The starting design is a nanobody (VHH) modelled against a DNA-binding helix-turn-helix protein.

Target: MPSDAMLAAVSVPTGGREFYTPAALAAELDMSVDALKVLRSRGGGPPFVRVGRRVVYPVVGVRIWALQHMIRGGASVGA

Starting nanobody: DVQLQESGGGSVQAGGSLTLSCTASGLSSPGNLTGWYRQAPGKERELIATITSKGLAMYKDSVQGRFIITRDNTGDNTKSTVTLQMNRLKPEDTAVYYCNTLNVLKGRNTWGQGTRVTVSS

Computed backbone of the complex, before any changes:
Amino acid sequence: MPSDAMLAAVSVPTGGREFYTPAALAAELDMSVDALKVLRSRGGGPPFVRVGRRVVYPVVGVRIWALQHMIRGGASVGA
Amino acid sequence: DVQLQESGGGSVQAGGSLTLSCTASGLSSPGNLTGWYRQAPGKERELIATITSKGLAMYKDSVQGRFIITRDNTGDNTKSTVTLQMNRLKPEDTAVYYCNTLNVLKGRNTWGQGTRVTVSS
Repeated sequence: MPSDAMLAAVSVPTGGREFYTPAALAAELDMSVDALKVLRSRGGGPPFVRVGRRVVYPVVGVRIWALQHMIRGGASVGA
Repeated sequence: DVQLQESGGGSVQAGGSLTLSCTASGLSSPGNLTGWYRQAPGKERELIATITSKGLAMYKDSVQGRFIITRDNTGDNTKSTVTLQMNRLKPEDTAVYYCNTLNVLKGRNTWGQGTRVTVSS
């Protein structure tokens, strides 16, 4: 069965957008395109696909990645 | 650094509504992702909703359709507010609610102090 994070992400409407460009995702996350490039190289950032010389970020993948990071962040506090 | 303050908690009857606010302030922007968490007595803290800087909202299934996370990004990038509208509240929603921001590049979380919500049957 898909994880709860995956089910939540795929259930949310995308408004018709299937992919972010690097510029659009940078704006969405309030970060620079260069910061996204660092995350692509380092790992741990939003999932991406290369299409020729271009990079795109699947919207569903970005949502799953965001939820997973926030879930991990919440678990680290302890009670 | 970013500072967070939650408000809007209180007591309400089942079926009622509450609006929580999380105000971020500081010299830098809030994190890239902001989330609401809750911790019921004797339970682990759980993420219930998250929102990106531009307002893309995501929810845990247990609150989907009842809770609405939004953010106000007007003007001042040193102060912003993320709001959790909680509708059709149930006794099992009773918890301390916390907001958190995550700076994705630095891997840094910043927590608020929490606001208590009590839902009576």

The nanobody's CDR2 loop lies along target Ala27 to Asp30 and reaches Arg63, while CDR1 touches target Leu29, Ala66 and Met70. CDR3 meets target Leu39, Arg42, Trp65, His69 and Met70, and the framework covers the helical stretch from Met70 to Val77. Numbering is sequential along each chain, without an antibody numbering scheme.

All structures and binding effects here are computed, with a model scoring each interface, and none is measured. Each candidate makes changes to the nanobody and is compared with the parent, the best design so far.

Problem: In CDR2, Met58 packs against target Arg63, Ala66 and Leu67; in CDR3, Leu102 touches target His69 and Met70. What do M58E and L102F do?

Solution: Predicted binding is weaker, and the model finds no reliable pose. Charge beside a hydrophobic patch or a crowded ring could be responsible.

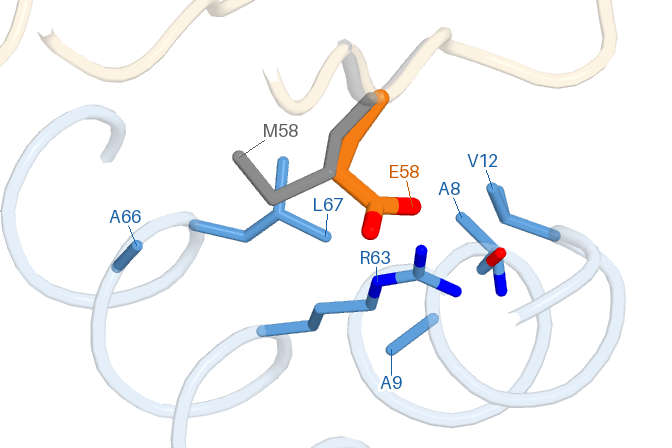
M58E overlaid on the parent's pose near target Arg63, Ala66 and Leu67, with the old side chain gray, the new orange and target residues blue. The close-ups each come from a single predicted structure, whose polar contacts are dashed; the text counts only contacts that most of the models share.

Problem: In CDR1, binder Ser29 makes no lasting contact, while Leu33 rests on target Ala66 and Met70. How do S29G and L33K fare?

Solution: The calculation disfavors them and leaves the pose uncertain. Lysine may be costly to bury against these nonpolar residues.

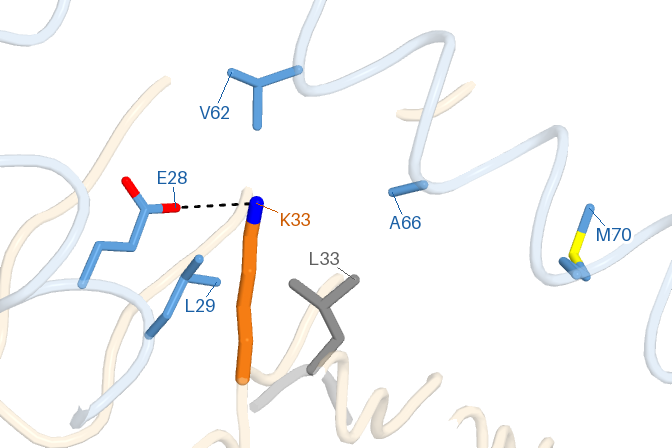
L33K near target Ala66 and Met70.

Problem: In CDR2, Lys54 touches target Ala27 and Glu28, sharing a backbone hydrogen bond with the latter; Tyr59 grazes target Ala8. What follows from K54N and Y59M?

Solution: The candidate is inferior by the score. Without a dependable pose, the cause stays open.

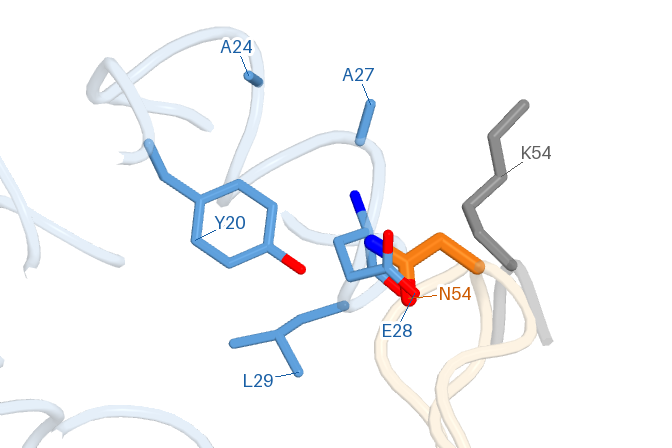
K54N overlaid on the parent's pose near target Ala27 and Glu28.

Problem: Ser53 in CDR2 bonds backbone to backbone with target Glu28 and touches Leu29 and Asp30. What if S53N accompanies M58Y, on the target's Arg63 helix?

Solution: The modelled interface deteriorates and its geometry is unclear. Both replacements are bulkier, so either might crowd the loop.

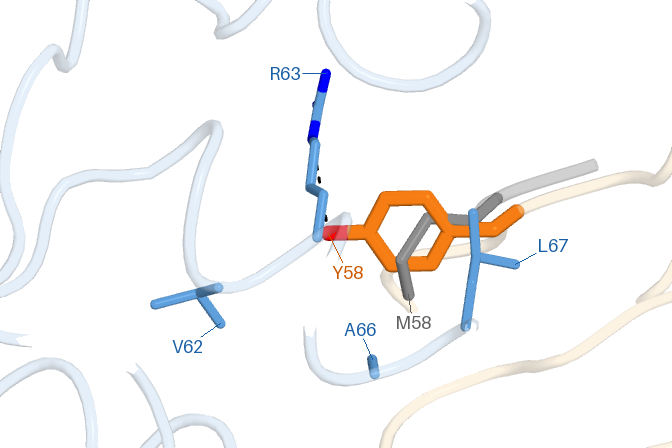
M58Y near target Arg63, Ala66 and Leu67.

Problem: Asn32 in CDR1 hydrogen-bonds to target Leu29's backbone. Leu105 in CDR3 touches target Leu39, and its backbone bonds to Arg42. What about N32L with L105V?

Solution: Predicted binding weakens, with no trustworthy pose. Leucine cannot make asparagine's side-chain hydrogen bond, and valine may fall short of target Leu39.

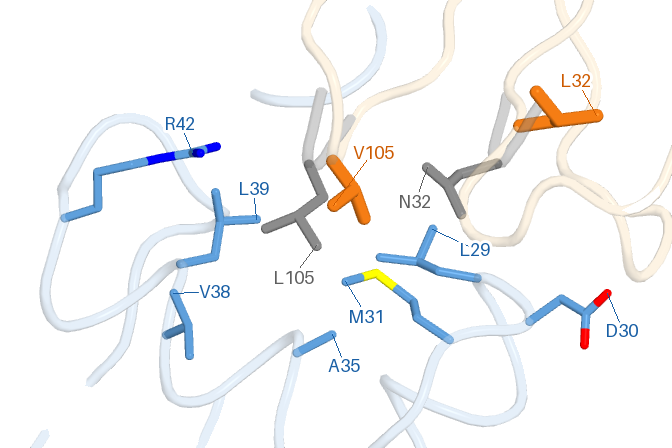
L105V and N32L near target Leu29, Leu39 and Arg42.

Problem: S53G and L105G remove side chains beside target Leu29 and Leu39, respectively. How does the interface respond?

Solution: It deteriorates in the model, which settles on no clear arrangement. Glycine may sacrifice packing and loosen both loops.

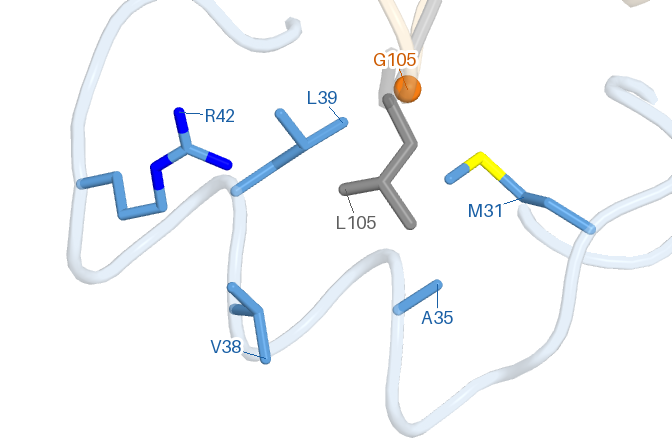
L105G near target Val38, Leu39 and Arg42.

Problem: Thr52 in CDR2 hydrogen-bonds to target Glu28 and touches Leu29, while Lys54 lies against target Ala27 and Glu28. What do T52L and K54G bring?

Solution: Predicted binding is stronger, and this candidate becomes the parent. Leu52 gives up the hydrogen bond but packs on target Glu28 and Leu29. Gly54 keeps its backbone bond, and Gly55 adds one to target Glu28. Binder Leu33 now reaches target Trp65 and binder Val104 reaches Leu39, although Thr50 leaves target Leu67. Greasier packing and a more pliable turn may both contribute.

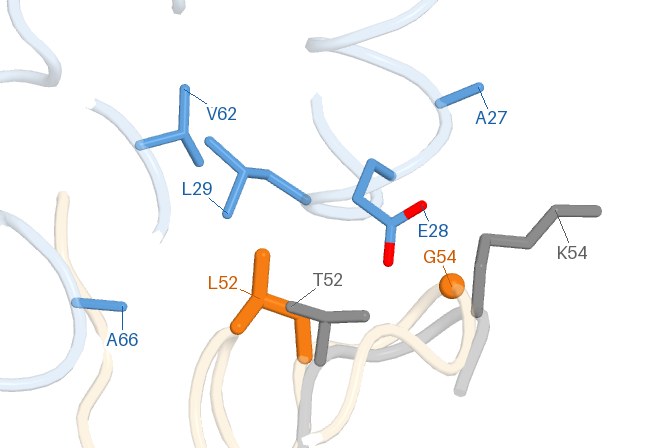
T52L and K54G near target Ala27, Glu28 and Leu29.

Problem: Leu52 now covers target Glu28 and Leu29, and Ser53 bonds to Glu28's backbone. Where do L52A and S53F lead?

Solution: The calculation disfavors the pair. Phe53 keeps the bond and touches target Asp30, but Ala52 misses Leu29, and contacts with target Leu39, Trp65 and Ile71 disappear. The nanobody may sit less snugly.

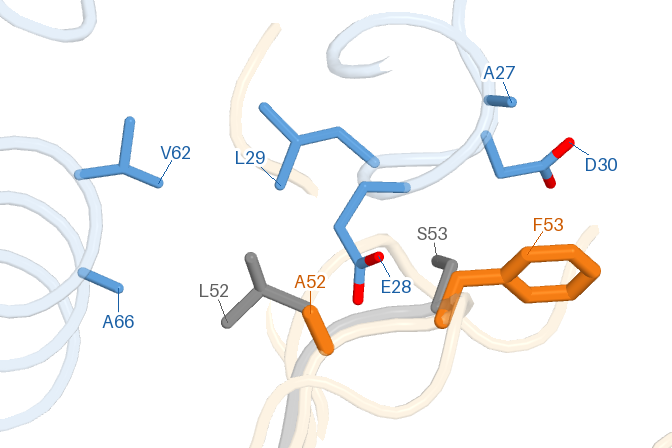
S53F and L52A near target Glu28, Leu29 and Asp30.

Problem: In CDR3, Leu102 touches target His69 and Met70, while Gly107 has no regular partner. What happens with L102V and G107N?

Solution: The modelled interface improves, and both changes are kept. Val102 retains target Met70, while Asn107 makes no consistent contact. Binder Leu33 gains target His69 and Val104's backbone bonds to target Arg42, though Leu47 loses target Ile71. The smaller valine may let its neighbours settle closer.

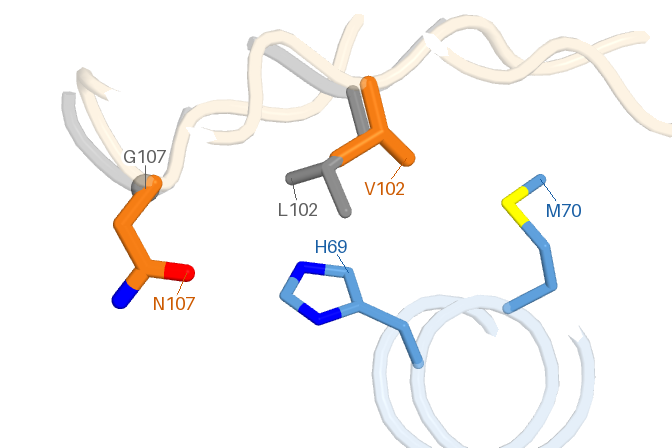
L102V and G107N with target His69 and Met70.

Problem: Binder Pro30 in CDR1 has no stable contact, and Ser53 packs on target Leu29 and Asp30. What is the effect of P30R and S53A?

Solution: This candidate is superior by the score and becomes the parent. Binder Arg30 forms a salt bridge with target Asp30, while Ala53 keeps the packing and bonds to target Glu28's backbone. Leu47 regains target Ile71, and Leu105 trades target Ala35 for Val38. Charge pairing or alanine's compact fit could explain the gain.

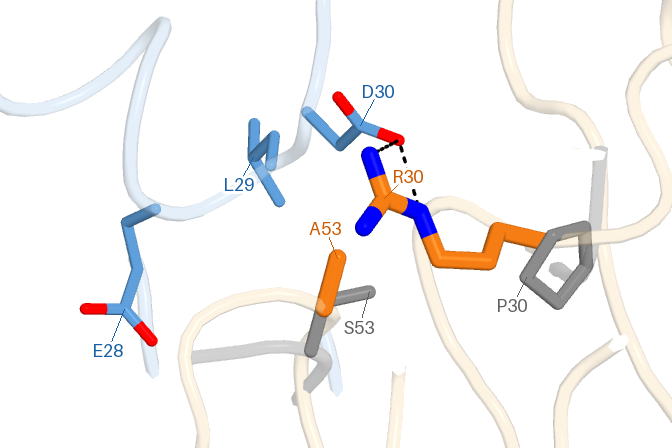
S53A and P30R near target Glu28, Leu29 and Asp30.

Problem: In CDR2, Gly54 bonds to target Glu28's backbone and Gly55 only brushes that residue. How do G54I and G55S compare?

Solution: Predicted binding is much weaker. Yet Ile54 packs on target Glu28 and Ser55 hydrogen-bonds to it, while contacts with target Ile71 and Val38 are lost. The turn may need backbone angles that glycine adopts most easily.

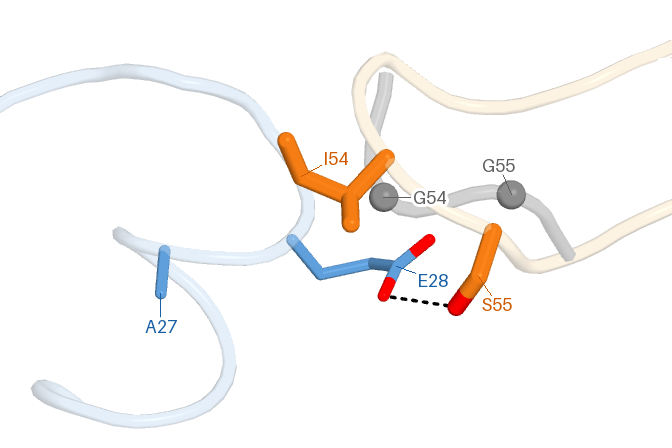
G54I and G55S beside target Ala27 and Glu28.

Problem: Leu33 now spans target Trp65, Ala66, His69 and Met70. What comes of L33V together with G54L, beside target Glu28?

Solution: The modelled interface deteriorates sharply, and no convincing pose emerges. Valine may underfill the patch, or leucine may strain the turn.

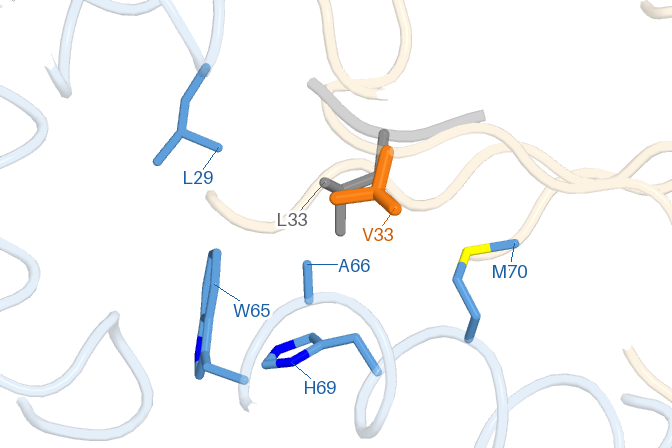
L33V near target Trp65, Ala66, His69 and Met70.

Problem: Binder Arg30 pairs with target Asp30, and Gly54 bonds to target Glu28. What do R30N and G54R do?

Solution: The calculation strongly disfavors them and cannot place the nanobody reliably. Asparagine cannot form a salt bridge, and arginine may fit the turn poorly despite the nearby acid.

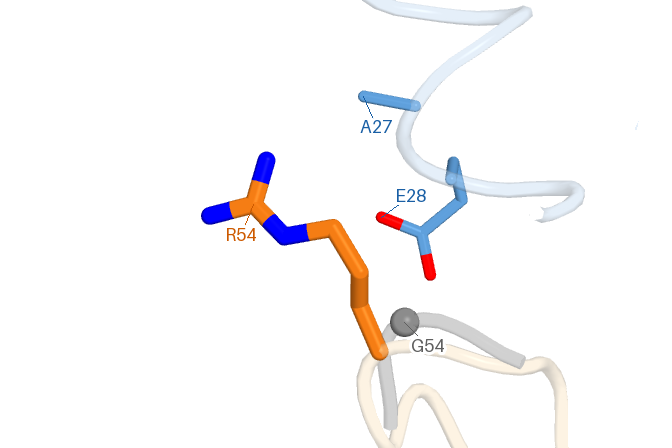
G54R beside target Ala27 and Glu28.

Problem: Gly55 skims target Glu28, and Val102 rests on target Met70. What results from G55I and V102L?

Solution: The candidate is far inferior by the score, with an uncertain pose. Leucine was compatible with the starting pose, which casts suspicion on the branched isoleucine in the turn.

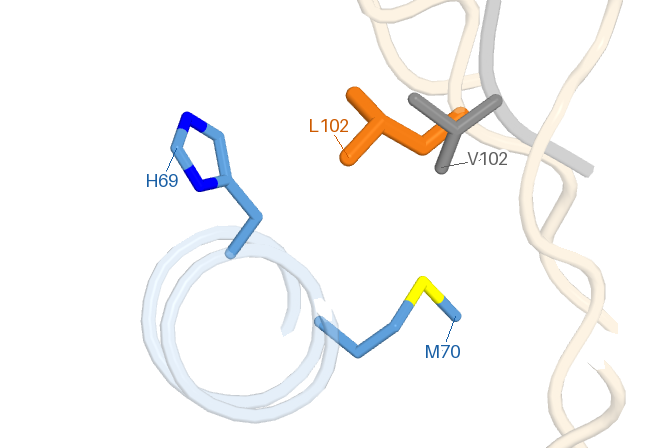
V102L near target His69 and Met70.

Problem: Thr34 in CDR1 and Tyr59 in CDR2 only graze target Met70 and Ala8, respectively. Do T34G and Y59K matter?

Solution: Predicted binding is weaker. Gly34 still grazes target Met70, which binder Thr50 now touches, and Lys59 has no steady partner. These small shifts do not explain the loss.

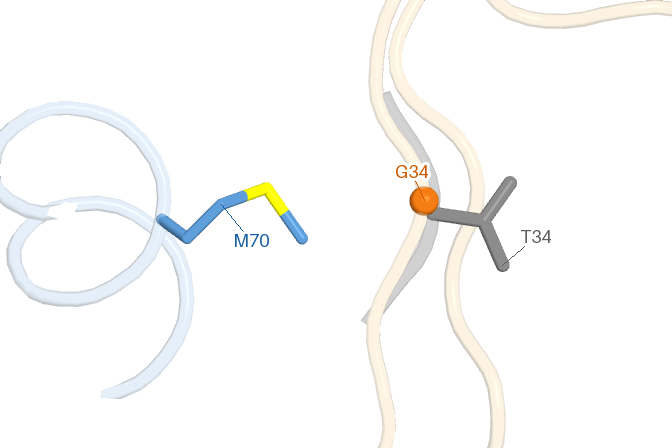
T34G near target Met70.

Problem: Asn32 bonds to target Leu29's backbone, and Leu105 packs on target Val38 and Leu39. How do N32F and L105I perform?

Solution: The modelled interface deteriorates greatly. Phe32 makes no lasting contact, Ile105 shifts to target Met31 while keeping its bond to Arg42, and Leu33 loses target Trp65 and His69. Losing asparagine's anchor may displace CDR1.

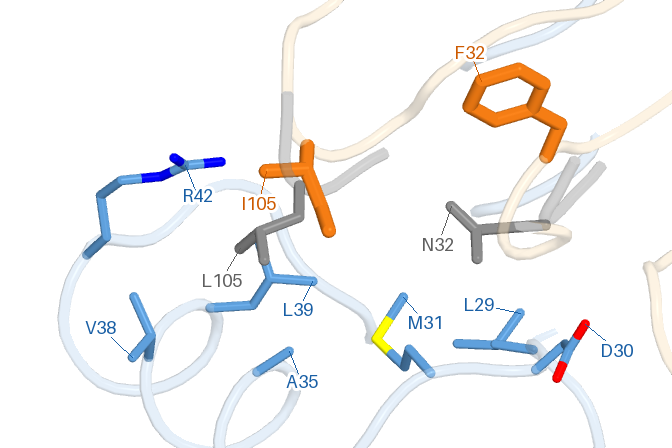
L105I and N32F near target Leu29, Met31, Val38 and Leu39.

Problem: Binder Arg30 pairs with target Asp30. Leu56 in CDR2 touches target Arg63, and its backbone bonds to Glu28. What about R30L with L56Y?

Solution: The score is essentially unchanged, and the parent stays. The salt bridge vanishes, while Tyr56 keeps leucine's contacts and adds a hydrogen bond to target Arg63. The effects may cancel, or both may be minor.

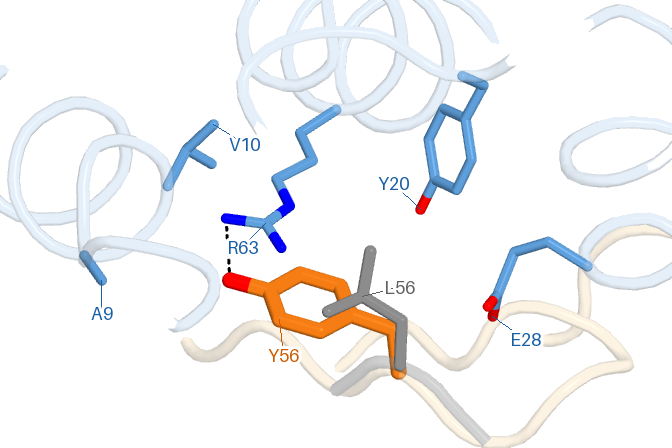
L56Y near target Glu28 and Arg63.

Problem: Leu33 covers the patch from target Trp65 to Met70, and Gly54 bonds to target Glu28. What follows from L33H and G54R?

Solution: Predicted binding falls steeply. His33 touches only target Leu29 and Met70, while Arg54 keeps the backbone bond and packs on Glu28. Asn32 loses its hydrogen bond, and framework Tyr37 and Leu47 stop packing on target Met70. Despite new contacts elsewhere, either change may unseat the nanobody.

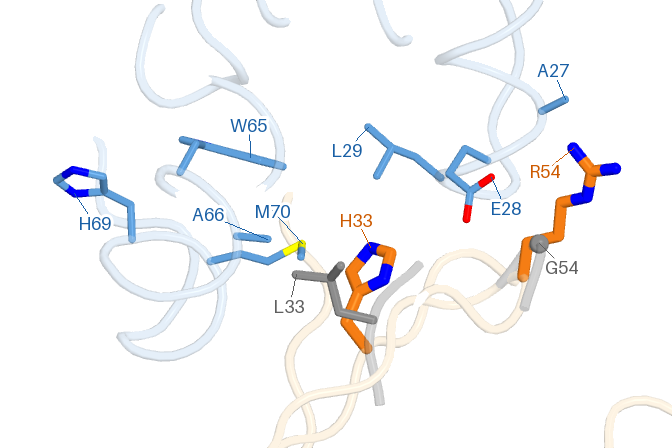
L33H and G54R near target Glu28, Leu29 and Met70.

Problem: Gly55 lies at the edge of target Glu28, and Val102 packs on target Met70. How do G55K and V102D fare?

Solution: The calculation disfavors them heavily. Lys55 hardly touches target Glu28, while Asp102 hydrogen-bonds to His69 and packs on it and Met70. Burying a charge or losing the turn's glycine probably outweighs that bond.

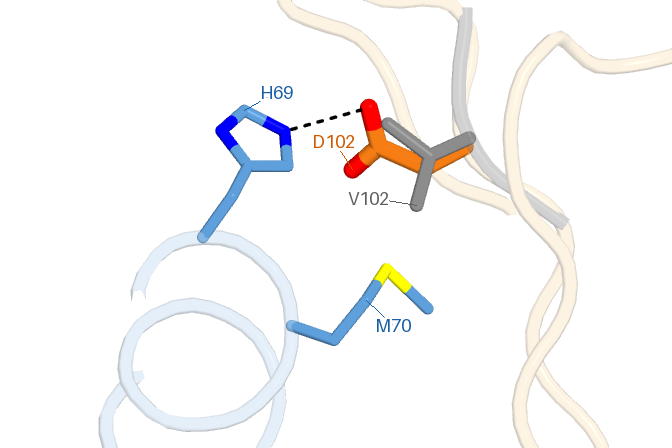
V102D near target His69 and Met70.

The best design is the parent carrying P30R, T52L, S53A, K54G, L102V and G107N. Its modelled pose is confident and its predicted binding far stronger than the start's, though the changes came in pairs and none earns individual credit.

Final nanobody: DVQLQESGGGSVQAGGSLTLSCTASGLSSRGNLTGWYRQAPGKERELIATILAGGLAMYKDSVQGRFIITRDNTGDNTKSTVTLQMNRLKPEDTAVYYCNTVNVLKNRNTWGQGTRVTVSS

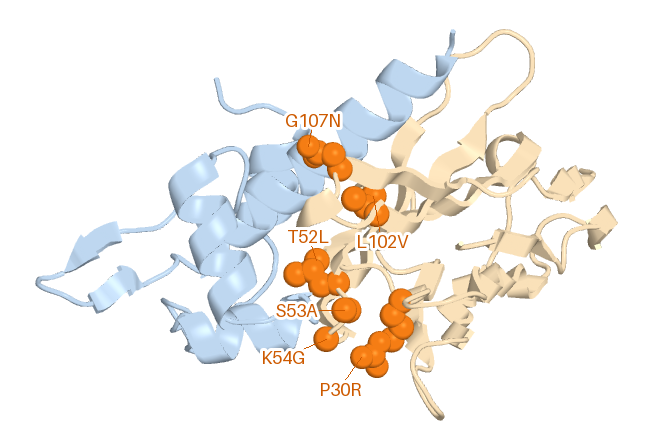
The final complex, with the target pale blue, the nanobody pale orange and changed side chains as orange spheres.

The predictions favor nonpolar cover for the target's helical face from Trp65 to Val77: binder Leu33 and a compact Val102 around target Met70, supported by framework Tyr37, Leu47 and Trp111. Binder Met58 covers target Arg63 and Leu67, while Val104 and Leu105 pack on target Leu39 and bond to Arg42 through their backbones.

At target Glu28 to Asp30, they favor a close-fitting CDR2 that hydrogen-bonds through its backbone, with leucine at 52, alanine at 53 and glycines at 54 and 55. Binder Asn32 supplies a polar anchor to target Leu29's backbone. Binder Arg30 complements target Asp30, but appears dispensable when Tyr56 is present.

The calculations argue against charged or polar side chains at binder positions 33 and 102, nonpolar replacements for Asn32, shortening Leu105, and adding side chains at 54 or 55, even when these make new contacts.